# Swapping interface residues in a nanobody against a bacterial DUF429 domain-containing protein

Target sequence: MKVSENKKILITVKAYPNPNRKRGETVCCAGVDIDNRQLIRLHPVPFRDLAEHQKFRKYDIISVDCFRPSNDSRPESFSIHVPSIRILDHLDSESGTWKKRKEIVSRIPVKSMCQVIRDSSESNLSLGLVKPRDVSFEFLRRKISDPKKREEFYAQTSLLNKTKGVIEEIPLLFYYRFRCDGFEKCMGHKLSIVDWEICQAYRNWRDKYSKEELQEKIREQWLKISDTSKKDVLYFVGNMNRFRNTFLILGVFYPTKT

Starting nanobody, numbered sequentially along the chain: QWQLVESGGGLVQAGGSLRLSCTASGFSIEVYLMGWYRQTAGNEREWVAFIDENGITDYADSVKGRFTISRDNAKNTVYLQMNSLKPEDTAVYYCAAVDILNEEPSHWGQGTPVTVSS

Modelled complex:
């Protein structure tokens, strides 16, 4: 029997939903365990199936009963008791200054991406907070499944999941390229952006722009978010459970410089 | 018509080497995380090696130091170099493409058998 612990978490990460025929749709969430001053991963979260009063946003403070997962040995990973989710507060952007958000996030040491990679191999570290420089943005178009066939493939679990159907596949992959701030020997990094927000921007804008215009609008917005001349940019990064050497950008922290 | 086709399997003496190849048709491997899995009779498939779209690799503990995965995006091909083979490496080896947005393989090859004799 696993021992649970109630945790207060500032949510800083919500990844795009992943459908699954056996477990149903899941969302990987992460943030700051406020009392323990550590990054924490919550997975699985059946986010679209949560009750409306439990549907937290990024930068909500939640409480939730957490326990160690049986299938994920990463030190920051926890499973949750879904009925225990409570939304306690929301930290707004304060006109882009993010003062209250900074007070909590600053409890987490900033590392170089190079150091995060080393820590992962040496100590199984799986989450990090990194400061980029020389940021550029790339995207690649990918072929996606026929929506009707995809819906049929996942429909076998629809009675158990109670979702609004399978989440839309996004025909683009998005990446930041960057170097570690303050380390001249860094050879650079290219990490995929899996934050729900960039996928949602695609979904919201696809009816407003041509395919080429849409890609450029996303590029412009995500370069603006990561403009290190105007923002104190940090990336929440995390690896994949089955592919521990592969890190992803889970979220961007981008308060305006004061 | 999305296909992965493995080749290079066969019979080899313990201590020997084999190089497996996996060529994709109908899609580009450039945007996929590519992996090798293996399966013995009566058991589930197990992960062996992985290479992401940037060339970063990882290996199961049982093969570290002996196996090397690589990719050639221009040839749409991923390779598994298997050295210092042991009888316990005997299995059917499968190539798989894993979508970065999911952790499950979306495309599988048909497999290529490898037998390592003592």
């Amino acid at each position: 029997m696993k021992v649970s612990e109630n945790k207060k978490i500032l949510i800083t990460v919500k990844a795009y939903p992943n459908p699954n025929r056996k477990r149903g749709e899941t969302v990987c969430c992460a943030g700051v365990d406020i009392d323990n001053r550590q990054l924490i991963r919550l997975h699985p979260v059946p986010f679209r199936d949560l009750a409306e009063h439990q549907k937290f946003r990024k930068y909500d403070i939640i409480s939730v009963d957490c326990f160690r997962p049986s299938n994920d040995s990463r030190p920051e990973s926890f499973s949750i008791h879904v009925p225990s989710i409570r939304i306690l507060d929301h930290l707004d952007s304060e006109s882009g200054t993010w003062k209250k958000r900074k007070e909590i996030v600053s409890r987490i040491p900033v590392k170089s991406m190079c150091q995060v990679i080393r820590d992962s191999s040496e100590s199984n570290l799986s989450l990090g907070l990194v400061k980029p420089r020389d940021v550029s943005f790339e995207f690649l178009r990918r072929k996606i499944s026929d929506p009707k066939k995809r819906e049929e493939f996942y429909a076998q679990t629809s009675l158990l999941n109670k979702t609004k159907g399978v989440i839309e596949e996004i025909p683009l992959l998005f990446y930041y390229r960057f170097r570690c701030d303050g380390f001249e020997k860094c050879m650079g990094h290219k990490l995929s952006i899996v934050d729900w927000e960039i996928c949602q921007a695609y979904r919201n804008w696809r009816d407003k722009y041509s395919k080429e215009e849409l890609q450029e609008k996303i590029r412009e917005q995500w370069l603006k978010i990561s403009d290190t001349s105007k923002k104190d940019v940090l990336y929440f990064v995390g690896n994949m459970n089955r592919f521990r050497n592969t890190f992803l950008i889970l979220g961007v922290f981008y308060p305006t410089k004061t | 018509q999305w296909q992965l086709v493995e080749s290079g399997g066969g019979l080899v003496q313990a201590g020997g080497s084999l190089r497996l190849s996996c060529t994709a048709s109908g899609f580009s491997i450039e945007v996929y995380l590519m992996g090798w899995y293996r399966q013995t009779a009566g058991n589930e498939r197990e992960w062996v090696a992985f290479i992401d779209e940037n060339g970063i690799t990882d290996y199961a503990d049982s093969v570290k130091g002996r196996f090397t995965i690589s990719r050639d995006n221009a040839k749409n091909t991923v390779y598994l170099q298997m050295n210092s083979l042991k009888p316990e490496d005997t299995a059917v080896y499968y190539c798989a493409a894993v979508d970065i947005l999911n952790e499950e393989p979306s495309h599988w090859g048909q497999g290529t058998p490898v037998t390592v004799s003592s």

Nothing here is measured: the structures are predictions, and every statement about binding is inferred from them.

## Contacts across the three CDRs

Round 1 makes the swaps E30D, I56P and L101N in the binder. E30 grazes target L140, I56 rests against target N245, and L101 against target L173. The variant ranks far worse, so the starting design remains the template. No reliable pose emerges to explain why, though proline could distort CDR2 and asparagine could spoil a nonpolar contact.

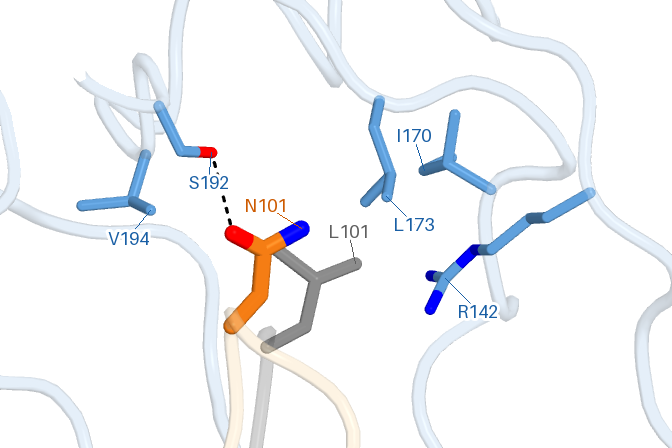
L101N near target R142, L173 and V194, with the old side chain gray, the new one orange and target residues blue. These views use one predicted model apiece and draw its polar contacts as dashes; the discussion ignores those that don't recur across predictions.

Round 2 tries T57L and D99T. The T57 backbone hydrogen-bonds to target N245, while D99 forms a salt bridge with target R142 but sits near the target's like-charged E169. Predicted binding is about unchanged, and the template stays. L57 keeps the backbone bond, whereas T99 only brushes R142 and some CDR3 packing disappears. Relief from repulsion may offset these losses.

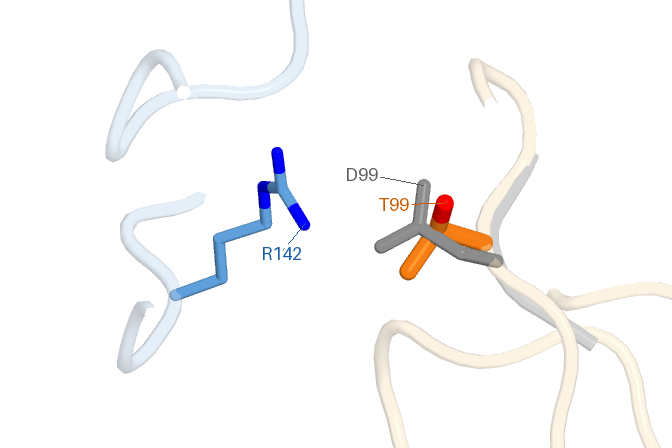
D99T beside target R142.

Round 3 combines V31P, D52T and L101I. V31 nestles among target L140, R142 and L173, D52 hydrogen-bonds to target T246, and L101 also meets L173. This is a poorer predicted binder and is dropped. With no dependable pose, no single swap can be blamed.

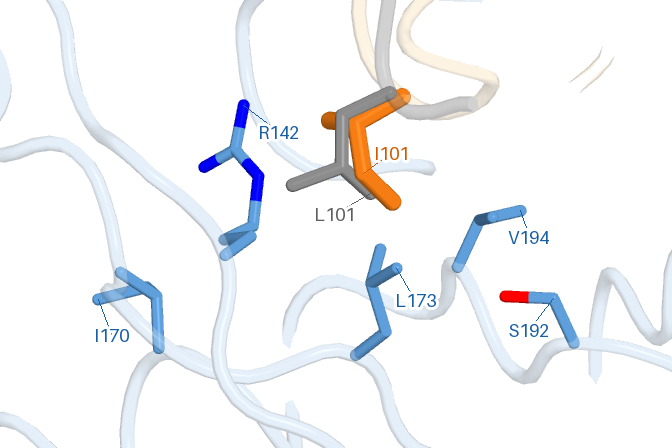
L101I with target R142, I170, L173 and V194.

Round 4 changes two of those same residues with V31L and D52Q, and adds N102S, where the asparagine skims target N18, P19 and M240. It ranks far lower and is discarded. Again the binder cannot be placed with confidence. Both variants lacking D52 fare badly, suggesting that its bond to target T246 matters, although both also alter V31.

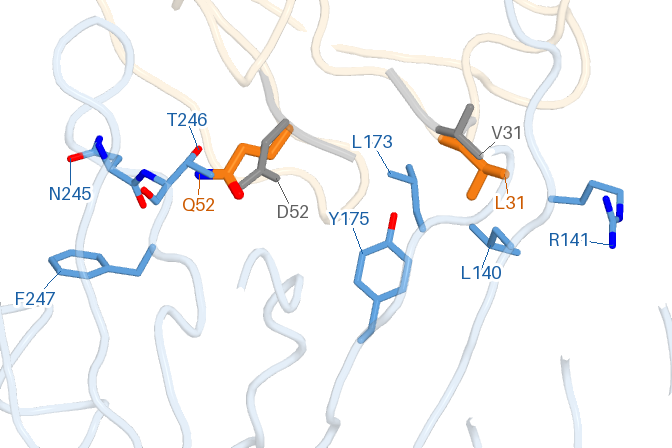
V31L and D52Q laid onto the template's pose, near target L140, L173, Y175 and T246.

## CDR3 and the strand carrying target N18

Round 5 pairs V98L with L101I, at residues touching target F243 and L173 respectively. It ranks about level, so the template holds. L98 still meets F243, while I101 lies against target N18 and bonds to it through its backbone. Binder E104 loses its hydrogen bond to target N20, perhaps making this an even trade.

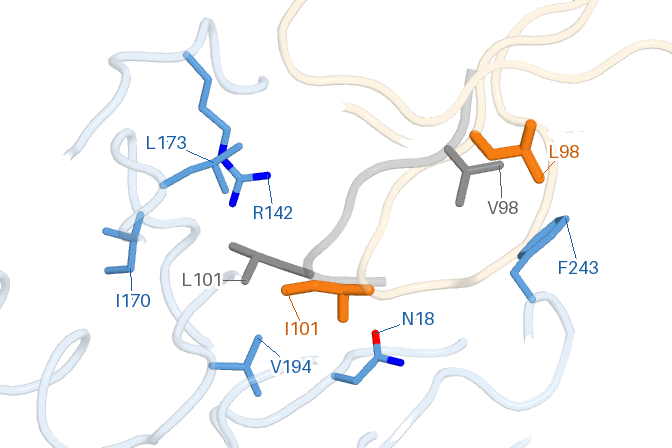
L101I and V98L with target N18, L173 and F243.

Round 6 brings V31I, N102M and E104Y. V31 occupies the target's L140, R142 and L173 patch, N102 makes only glancing contacts, and E104 bonds to target N20. The set is predicted to impair binding and is not kept. I31 retains its patch, but M102 and Y104 scarcely reach the target, and binder E103 loses its bond to the target N241 backbone. Unreplaced hydrogen bonds are a plausible cause.

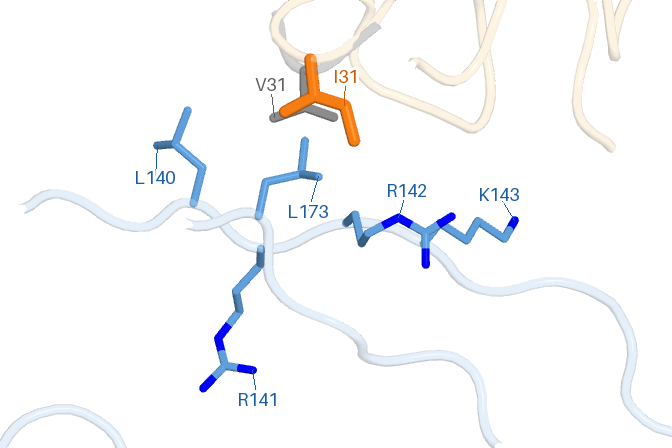
V31I among target L140, R142 and L173.

Round 7 makes N102S alone, replacing the asparagine that skims target N18, P19 and M240. It ranks better and becomes the template. The S102 backbone now hydrogen-bonds to N18, although binder E104 lets go of target N20. A smaller side chain probably allows the loop to settle against this strand. The result also suggests that round 4 suffered from its other swaps.

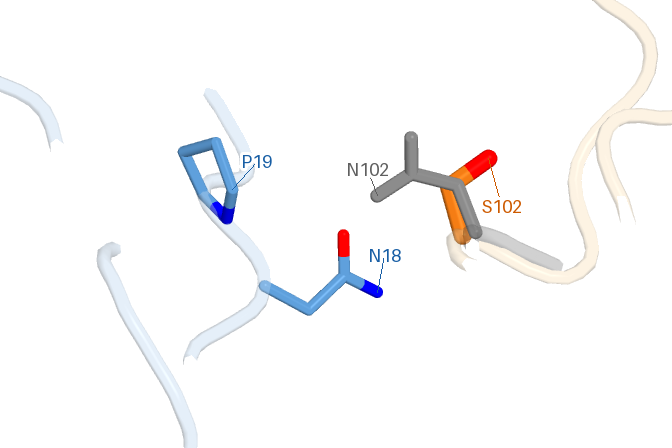
N102S next to target N18 and P19.

## CDR1 and CDR2 around target L140, Y175 and N245

Round 8 tests N54S, where the asparagine leans on target K190 and hydrogen-bonds to its backbone. The ranking hardly moves, and N54 stays. Serine makes only slight contact with K190, so that hydrogen bond appears to contribute little.

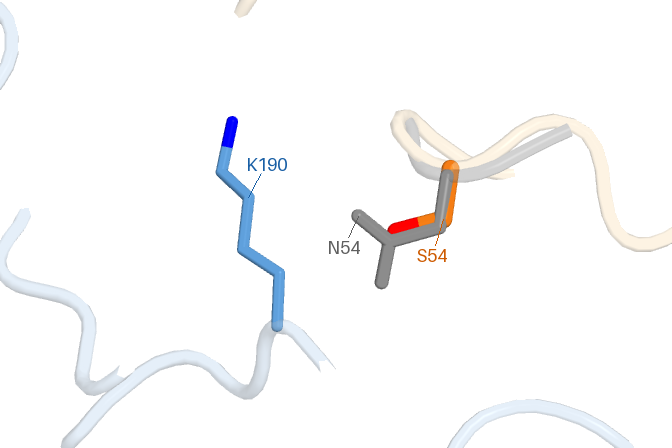
N54S beside target K190.

Round 9 introduces G26W, E30V and E53F. In the template, the G26 backbone bonds to target K143, E30 lies against target L140, and E53 against target Y175. The design ranks lower and is set aside. F53 touches both Y175 and target K190, but W26 finds no consistent partner, V30 hardly reaches L140, and binder D58 leaves target N245. The losses probably outweigh whatever the phenyl ring adds.

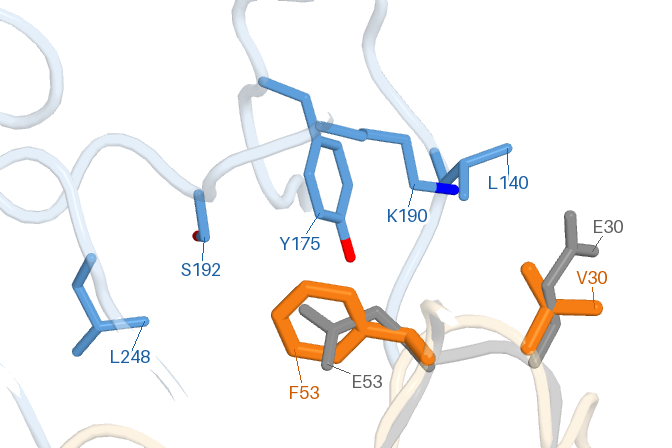
E53F and E30V with target L140, Y175 and K190.

Round 10 applies V31W and E53D, the first in the target's L140, R142 and L173 patch and the second against target Y175. The result is a better predicted binder and the new template. W31 spreads over target L140, R142 and K143 and hydrogen-bonds to the R141 backbone, while D53 hydrogen-bonds to Y175. Elsewhere, binder W47 gains target F243, though the D99 salt bridge is among the contacts lost. An indole offers both a broad surface and a donor, and the shorter acid may suit the tyrosine hydroxyl, so either swap could be responsible.

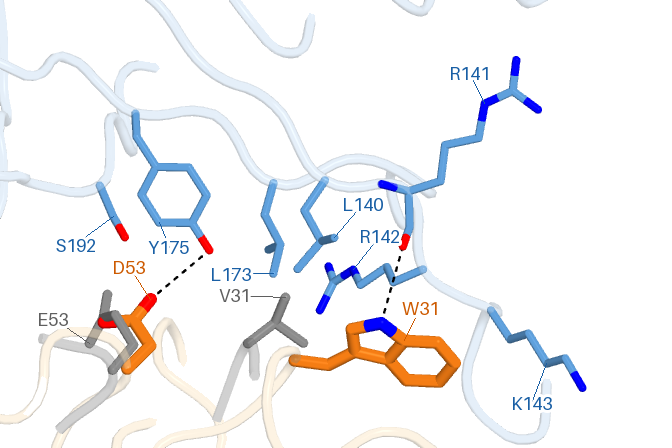
V31W and E53D with target L140, R141, R142, K143 and Y175.

Round 11 makes N54V, D58N and S106D. N54 contacts target K190, D58 rests on target N245, and S106 has no regular partner. Together they are predicted to improve binding, and all are carried forward. V54 sits against target Y175 and K190, while D106 merely grazes target K149. N58 touches target F243 and N245 and hydrogen-bonds to T246 and the backbones of R244 and N245. An amide can donate hydrogen bonds where a carboxylate cannot, which likely suits this loop, but valine's packing may contribute too.

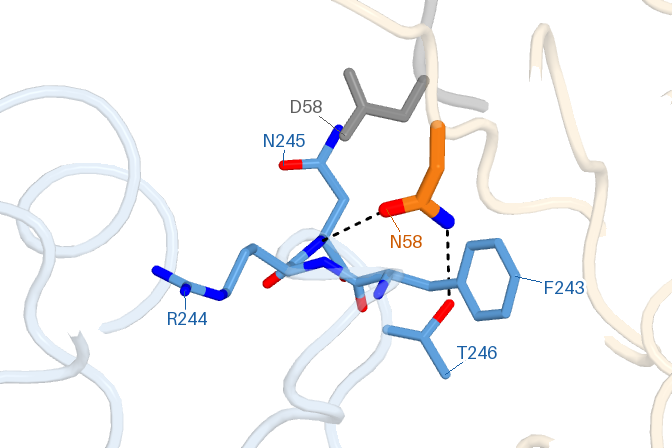
D58N at target F243, R244, N245 and T246.

Round 12 tries W31P and D53E. W31 now covers target L140 through K143 as well as L173, and D53 bonds to target Y175. The variant is a comparable predicted binder, leaving the template unchanged. P31 keeps only target R142, and E53 preserves the Y175 bond. Binder I100 and L101 move onto target L173, which may compensate for the missing indole.

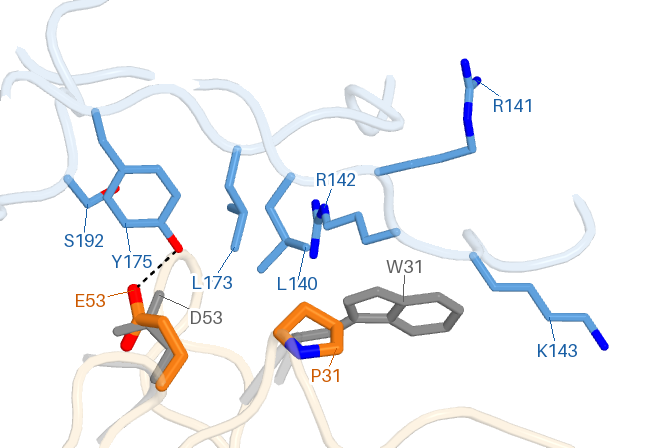
W31P and D53E with target L140, R142, L173 and Y175.

## The surfaces around target M240, K190 and Y16

Round 13 is the single swap L33T, at a leucine lying against target M240 and F243. It ranks far worse and is rejected. T33 keeps F243 but loses M240. The binder also gives up the bond from W31 to target R141, the bond from N58 to target T246, and W47's contact with F243. The beta-branched threonine may shift how the whole binder sits.

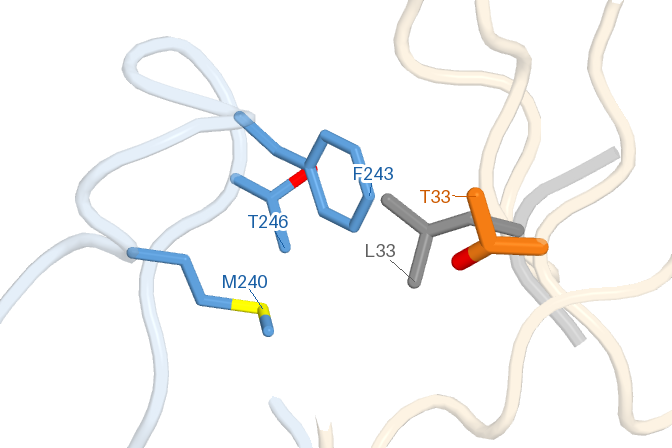
L33T near target M240, F243 and T246.

Round 14 makes V54D, where valine touches target Y175 and K190. This is a far poorer predicted binder, so V54 stays. D54 retains K190 but loses Y175, while binder D53 gains a salt bridge to K190. Since asparagine and serine were both workable here, the likely problem is another negative charge beside binder D52 and D53.

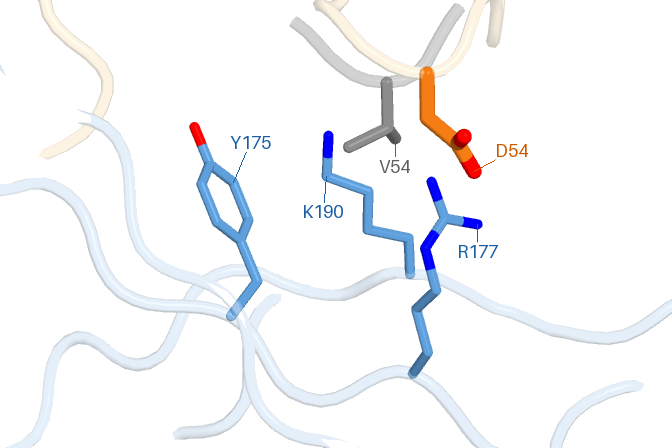
V54D with target Y175, R177 and K190.

Round 15 combines D53E and V98Y. D53 bonds to target Y175, and V98 just brushes target F243. The pair ranks far lower and is dropped. E53 holds Y175 and Y98 reaches target R242, but binder W31 and N58 lose bonds to the target backbone, and W47 leaves F243. Glutamate at 53 and leucine at 98 were tolerated earlier, so tyrosine's bulk is the likelier cause.

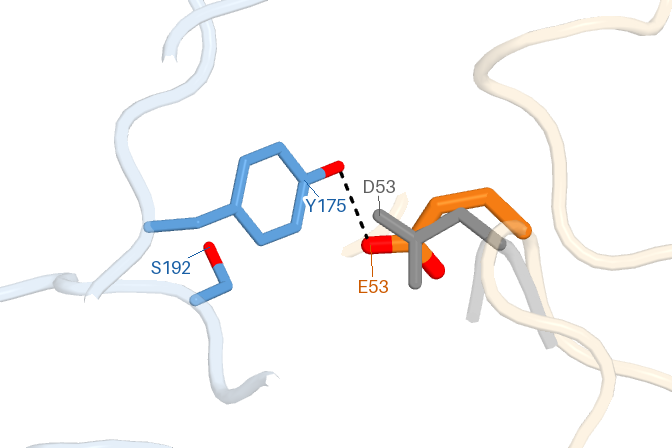
D53E beside target Y175 and S192.

Round 16 brings D53I, L101E and E104D. In the template, D53 bonds to target Y175, L101 lies among target Y16, N18 and V194, and E104 again bonds to target N20. The swaps are predicted to impair binding severely, and none is kept. There is no trustworthy pose, so lost hydrogen bonds and an acid on a largely nonpolar patch are only possible explanations.

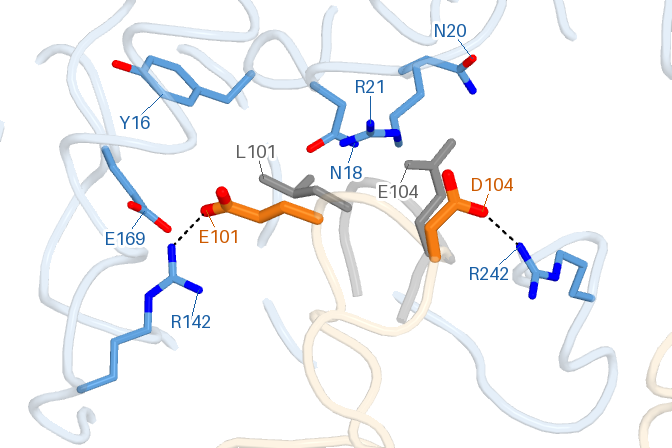
L101E and E104D with target Y16, N18, N20 and E169.

Round 17 tries L33N and L101K. L33 contacts target M240 and F243, and L101 contacts target Y16, N18 and V194. The design ranks higher and becomes the template. K101 keeps Y16 and V194 and adds a backbone bond to N18, despite the like charge of target R142 nearby. N33 only skims M240, while binder I100 gains target L173 and E103 gains F243, and a few other contacts lapse. Lysine's long aliphatic stem may stand in for leucine, though neither swap is tested alone. Losing M240 packing therefore seems insufficient to explain round 13.

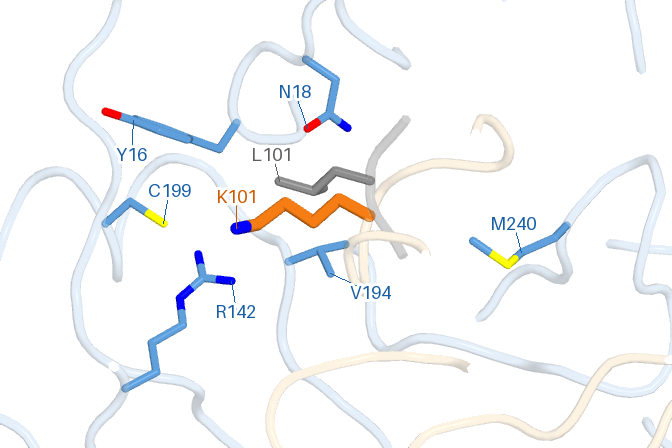
L101K among target Y16, N18, R142 and V194.

## The whole interface

The best design carries V31W, L33N, E53D, N54V, D58N, L101K, N102S and S106D. It ranks far better than the start, and its interface is predicted with confidence.

Its sequence: QWQLVESGGGLVQAGGSLRLSCTASGFSIEWYNMGWYRQTAGNEREWVAFIDDVGITNYADSVKGRFTISRDNAKNTVYLQMNSLKPEDTAVYYCAAVDIKSEEPDHWGQGTPVTVSS

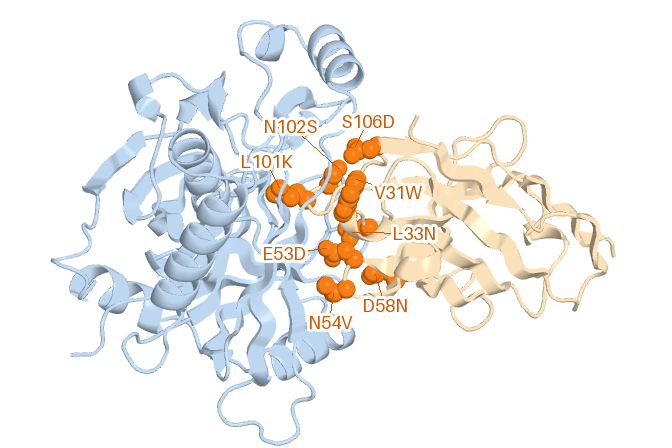
The final complex, with the target pale blue, the binder pale orange and side chains that differ from the start as orange spheres.

The predictions favor a binder whose CDR2 grips the target loop from F243 to T246. That means an amide at binder position 58, D52 and the backbone of 57 for hydrogen bonds, and the aromatic W47 and F50 against F243. Target Y175 suits an acid at binder position 53 beside a small nonpolar residue at 54.

In CDR1, tryptophan at 31 covers the target's L140 to K143 stretch, although proline ranks comparably in one combination. In CDR3, the predictions favor a small serine at 102 and an aliphatic stretch at 101, with the backbone close enough to bond to target N18. Binder I100 and E103 add contacts with target L173 and the M240 to F243 loop respectively.

The clearest things to avoid in the binder are aspartate at 54 and threonine at 33, each predicted to be very costly alone. Combined swaps argue less directly against a bulky ring at 98, proline at 56, asparagine or glutamate at 101, and replacing D52.